Q: The target is myoglobin: MGLSDGEWQLVLNAWGKVEADVAGHGQEVLIRLFTGHPETLEKFDKFKHLKTEAEMKASEDLKKHGNTVLTALGGILKKKGHHEAEVKHLAESHANKHKIPVKYLEFISDAIIHVLHAKHPSDFGADAQAAMSKALELFRNDMAAQYKVLGFHG

The starting minibinder is: PSLSEMAEEFLKDFREMMRKAAKDKEITKDSLKTGFLFGLADMFLFIYMNPDPEEGDGDGDGEGAKLKRKDRLAKKAEKEMKRIYKEALKEKSQ

Here is the predicted structure of the unmutated complex.
């Protein structure tokens, strides 16, 4: 069902690499998201004028947002699946409006895996990638479940 | 509802959530910070990725004017969210 202790060890070791430069990793994750899913960029009023990767790299707001997102996700991952309070808190903030579709969480998860592989190719191997994917999927599934519960009551 | 009205409802929901979290002894200061940071990310996505179904159609308004209004709203919301978080953190410390 959840991750083993060894799998969490792989996740947190990999996340330690992110923590060496959270803003830089967050920037690359958002750039990967926007280049891989241009429709998300177009709907993102703050960033939709950015036409090149160079412009995205120069955007302080993009880097700030990436830093915020990855720092928050790191807090979730450090709970090692014991994130019920955090997920409930987050789901209550936007569930009735569906402002952050589950599909966007999937896109960001894929971007995180890609960036980890690209920036740490010699020490983000197949086991670590599988464990990280599993952790991010656990988070997404718990978010989706909370969306359904709150939507049925709303 | 206007984007401004929806942001007020967002802030109301965020305030109640932080109030509950501050009183919940199972929620640590680190978890409170994590919830705050997710709240900031969610507010940013809410304001900048959500089409404004009821705002921004004044005569002559362009994309620049709509963005400036969103920027002002986001700044105001962030300031209030920081204040709410600091209050919750203070209560958790007592």
């Amino acid at each position: 069902m959840g991750l083993s202790d060894g799998e969490w060890q792989l996740v947190l070791n990999a996340w330690g690499k992110v923590e060496a430069d959270v803003a830089g990793h967050g920037q690359e994750v958002l750039i990967r998201l926007f280049t891989g899913h241009p429709e998300t960029l177009e709907k993102f009023d703050k960033f939709k004028h950015l036409k090149t990767e160079a412009e995205m790299k120069a955007s302080e707001d993009l880097k700030k947002h990436g830093n915020t997102v990855l720092t928050a996700l790191g807090g979730i991952l450090k709970k090692k699946g014991h994130h019920e309070a955090e997920v409930k808190h987050l789901a209550e903030s936007h569930a009735n409006k569906h402002k952050i579709p589950v599909k966007y969480l999937e896109f960001i998860s894929d971007a995180i895996i890609h960036v980890l592989h690209a920036k740490h190719p010699s020490d983000f191997g197949a086991d670590a990638q599988a464990a990280m994917s599993k952790a991010l999927e656990l988070f997404r599934n718990d978010m989706a479940a909370q969306y359904k519960v709150l939507g049925f009551h709303g | 509802p206007s984007l401004s009205e929806m942001a007020e409802e967002f802030l109301k929901d965020f305030r109640e959530m932080m109030r509950k979290a501050a009183k919940d002894k199972e929620i640590t200061k680190d978890s409170l910070k994590t919830g705050f940071l997710f709240g900031l990310a969610d507010m940013f996505l809410f304001i900048y990725m959500n089409p404004d179904p009821e705002e921004g159609d004044g005569d002559g308004d362009g994309e620049g004017a709509k963005l400036k209004r969103k920027d002002r709203l986001a700044k105001k919301a962030e300031k209030e969210m920081k204040r709410i978080y600091k209050e919750a953190l203070k209560e958790k410390s007592q």

A: The structures and binding outcomes that follow are computed predictions, presumably reasonable but not measured.

Q: The first trial is L45M, where binder Leu45 rests against target Phe44 and Ile100. Variant and starting design are predicted to bind about equally: true or false?

A: False; the variant is predicted to bind better and becomes the parent for further swaps. Met45 keeps both contacts and adds target Tyr104, probably through its longer, flexible side chain. Elsewhere, binder Asp24 gains a hydrogen bond to target His89.

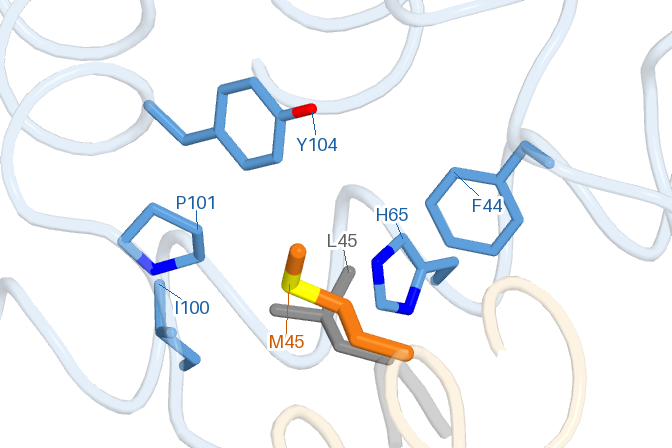
L45M, with the old side chain gray, the new one orange, and target residues including Phe44, Ile100 and Tyr104 blue. These views use one predicted model apiece and draw its polar contacts as dashes; the discussion ignores those that don't recur across predictions.

Q: Binder Leu37 lies against target Thr68, Thr71 and Ala72. If built, would L37I beat the parent?

A: Probably not; it is expected to fall short. Ile37 keeps those neighbors, but binder Asp24 and Ile27 lose contact with target His89. Branching near the backbone may shift how the helix sits.

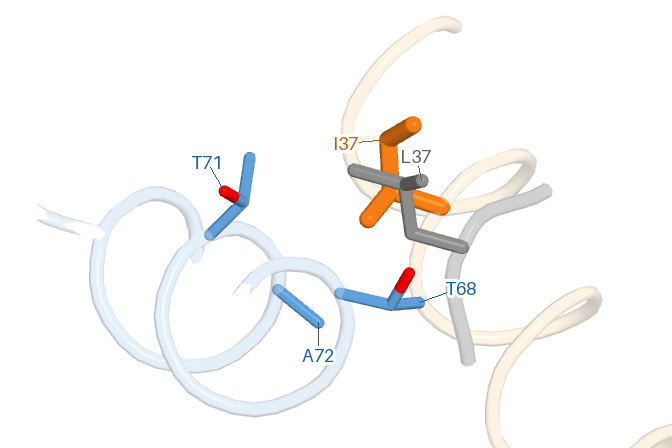
L37I beside target Thr68, Thr71 and Ala72.

Q: Binder Phe46, in helix 2, touches target His98. Does F46T disrupt association?

A: Yes, severely in the prediction, which finds no reliable bound arrangement. Threonine's poor fit to helices may contribute, so the missing ring is not necessarily the cause.

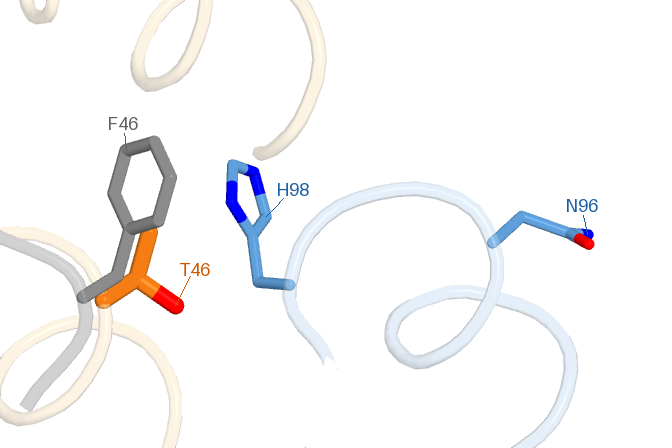
F46T with target Asn96 and His98.

Q: In helix 1, binder Met17 meets target His89, Leu90 and Ser93. Is M17L a gain-of-affinity swap?

A: No, it reduces predicted affinity. Of those partners, Leu17 retains only His89, suggesting that the shorter, branched side chain cannot span this patch.

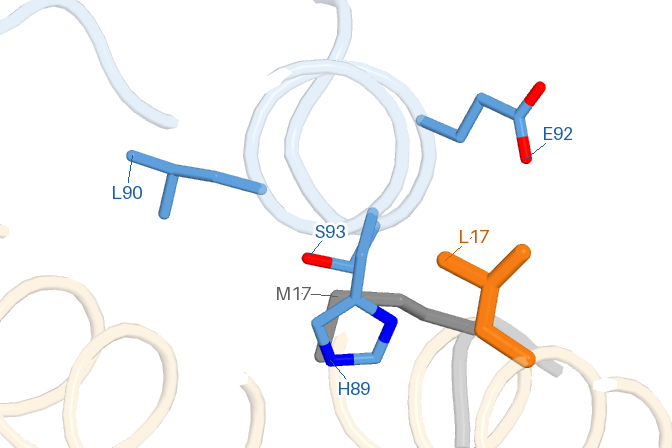
M17L near target His89, Leu90 and Ser93.

Q: Binder Leu67, in helix 3, leans on target Asp45 and Lys46. If we make L67F, do we lose affinity?

A: Yes, computed affinity falls sharply, and the binder's placement becomes uncertain. A rigid ring may be too bulky beside this target loop.

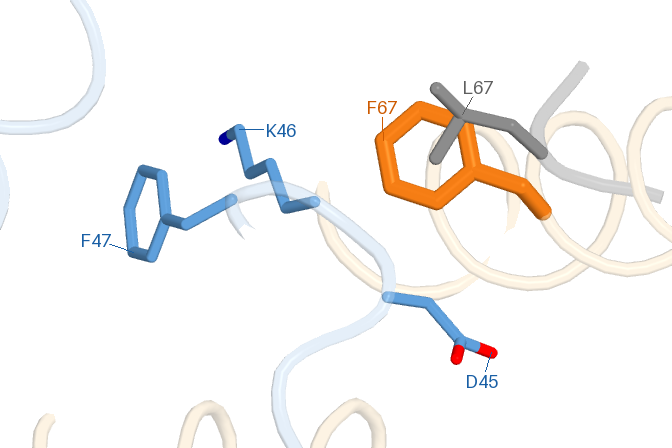
L67F alongside target Asp45, Lys46 and Phe47.

Q: Binder Leu40, in helix 2, only grazes target Thr68. The L40A variant and the parent are expected to bind about equally: true or false?

A: False; predicted binding is far better, and this becomes the parent. Ala40 makes no lasting target contact, so contacts do not explain the gain. Alanine may remove awkward bulk while supporting the helix.

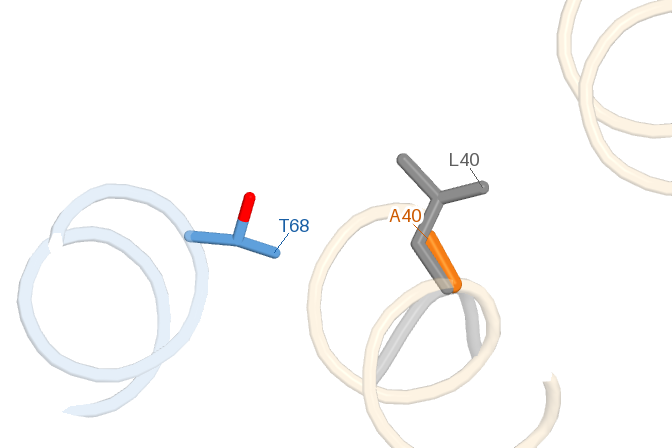
L40A and target Thr68.

Q: Binder Asp71 forms a salt bridge with target Lys46. Would a D71P variant outdo the parent?

A: Probably not; it is predicted to fall far short, with no dependable docking. Proline cannot form that bridge and probably distorts helix 3 as well.

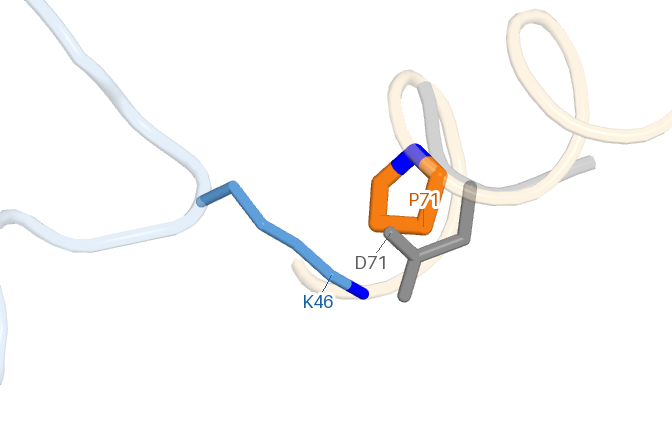
D71P overlaid on the parent's pose, with target Lys46.

Q: Binder Asp13, in helix 1, sits against target Ala95. Does D13I disrupt association?

A: Yes, modelled association is much weaker. Ile13 touches target Glu92 instead, and binder Met49 picks up target Tyr104. A greasy side chain may be ill suited beside that charged glutamate.

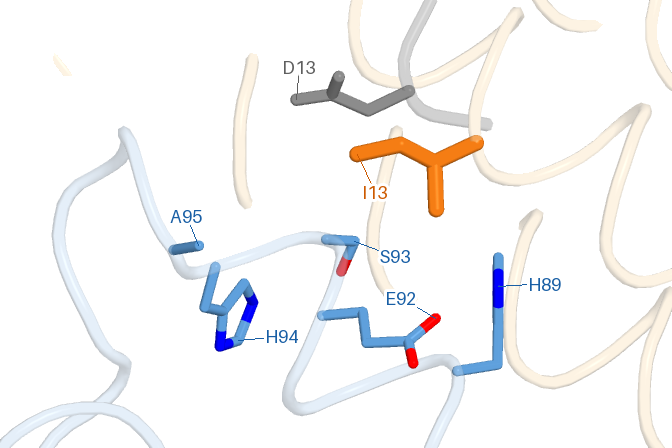
D13I near target Glu92, Ser93 and Ala95.

Q: Binder Met49, in helix 2, contacts target Lys43 and Phe44. Does M49R raise affinity?

A: No, predicted affinity drops steeply, and no convincing complex emerges. Arginine likely brings an unwelcome positive charge to a nonpolar contact bordered by lysine.

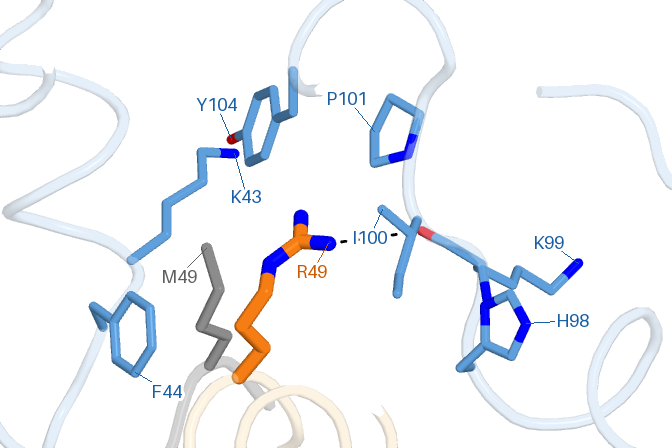
M49R with target Lys43, Phe44, Ile100 and Tyr104.

Q: Binder Gly35 just brushes target Leu90. Do we lose affinity with G35L?

A: No, we are predicted to gain it, and the swap joins L45M and L40A in the parent. Leu35 nestles against target Glu86, His89 and Leu90, while binder Glu9 gains contact with target Lys97. Leucine plausibly fills a gap and steadies helix 2.

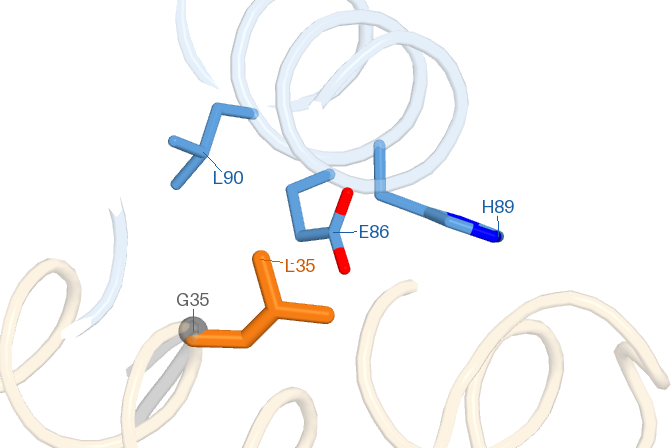
G35L beside target Glu86, His89 and Leu90.

Q: Binder Phe46 still touches target His98. True or false: F46L leaves predicted binding about the same?

A: True, so the parent stays. Leu46 has no consistent target partner, and binder Phe10 also loses target His98. Those contacts appear dispensable in this parent.

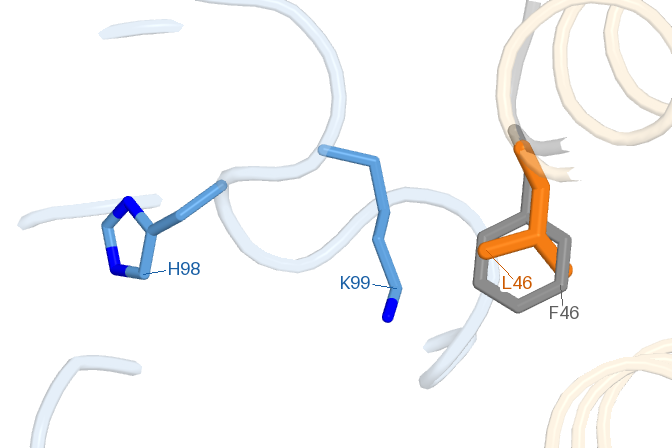
F46L with target His98 and Lys99.

Q: In the parent's helix 1, Phe10 rests on target His98. Assuming F10Y were built, would it come out ahead?

A: Probably not; the two are predicted to be even. Tyr10 only skims target His94. Binder Met45 gains target Ile100 while binder Glu9 loses packing against target Lys97, small shifts that may offset each other.

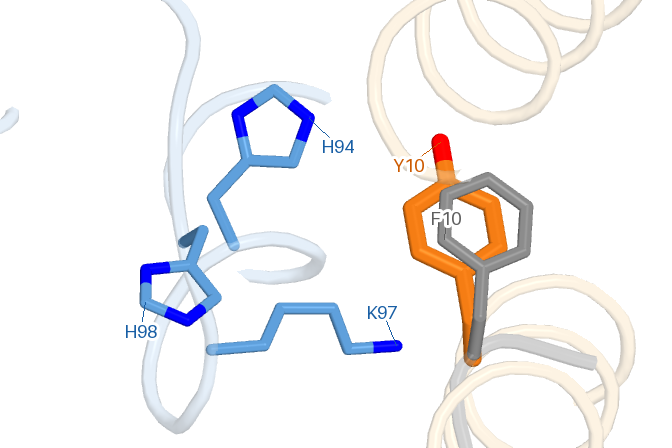
F10Y near target His94, Lys97 and His98.

Q: Returning to binder Phe46, against target His98, does F46S disrupt association?

A: No, computed association is essentially unaffected. Ser46 holds no stable contact, and binder Asp42 loses its hydrogen bond to target His94. The ring again seems unnecessary. The F46T result could reflect threonine's branching or the earlier parent, which lacks Ala40 and Leu35; these trials cannot separate the two.

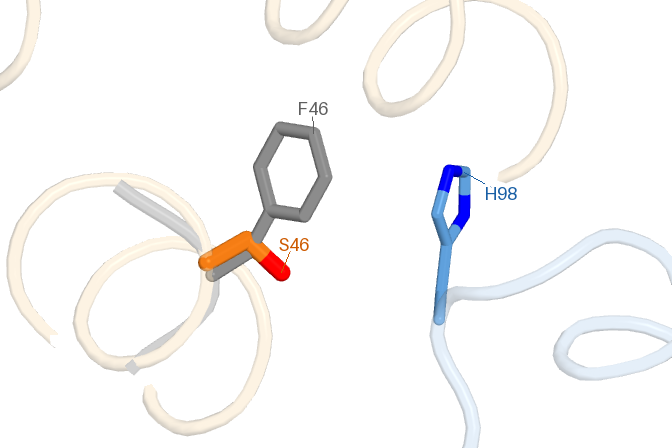
F46S and target His98.

Q: Binder Lys25 sits in a loop with no regular target contact. Is K25P a gain-of-affinity swap?

A: No, predicted affinity is about unchanged. Pro25 has no regular partner either. This loop presumably accommodates proline's constrained backbone more readily than a helix does.

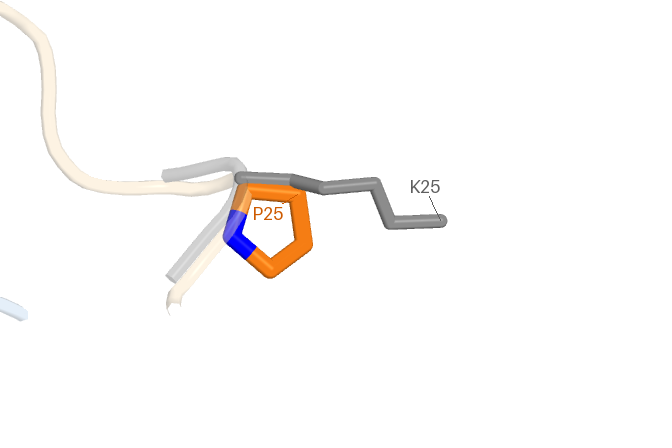
K25P, with no target residue close enough to show.

Q: Binder Glu9, in helix 1, makes a salt bridge with target Lys97. If we make E9D, do we lose affinity?

A: No, modelled affinity is kept. The shorter Asp9 gives up the bridge and scarcely reaches target His98, suggesting that this charge pair contributes little.

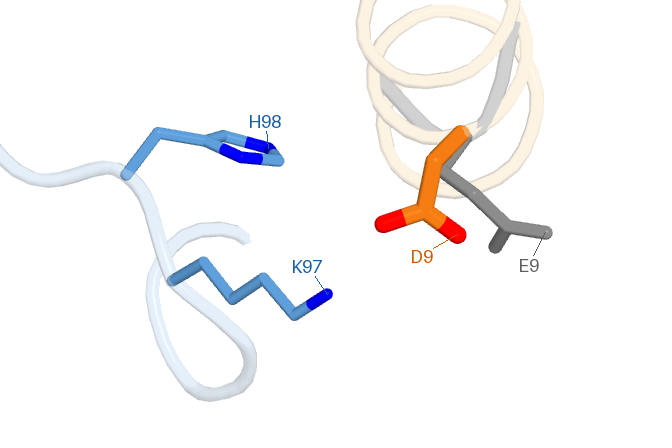
E9D beside target Lys97 and His98.

Q: Which design ranks best overall?

A: The one carrying G35L+L40A+L45M, which has a confidently modelled interface and is predicted to bind far better than the start.

Its sequence is: PSLSEMAEEFLKDFREMMRKAAKDKEITKDSLKTLFLFGAADMFMFIYMNPDPEEGDGDGDGEGAKLKRKDRLAKKAEKEMKRIYKEALKEKSQ

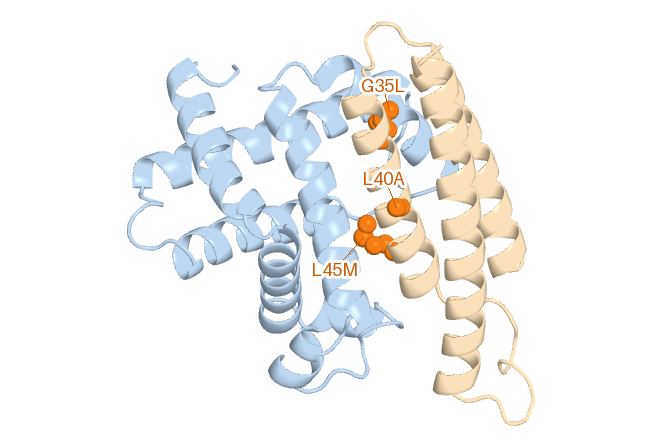
The final complex, with myoglobin pale blue, the binder pale orange, and binder Leu35, Ala40 and Met45 as orange spheres.

Q: What does this target want from a binder?

A: The predictions favor a largely nonpolar face on binder helix 2, with carefully sized side chains: Leu35 against target His89 and Leu90, Leu37 rather than isoleucine by target Thr71 and Ala72, a small Ala40, and flexible Met45 and Met49 around target Phe44. Binder Phe38 sits among target Leu73, Ile76, Leu90 and Phe139, and binder Phe44 and Tyr48 cover target Phe44 and Lys46, though no trial tests these three rings.

On the flanking helices, they favor binder Met17 reaching across target His89, Leu90 and Ser93, and binder Leu67 and acidic Asp71 beside target Lys46. Binder positions 9, 10, 25 and 46 tolerate the swaps tried in the best design, although threonine at 46 fares badly in an earlier parent. The predictions also argue strongly against isoleucine at binder position 13, arginine at 49, a bulky ring at 67 and a helix-breaking proline at 71.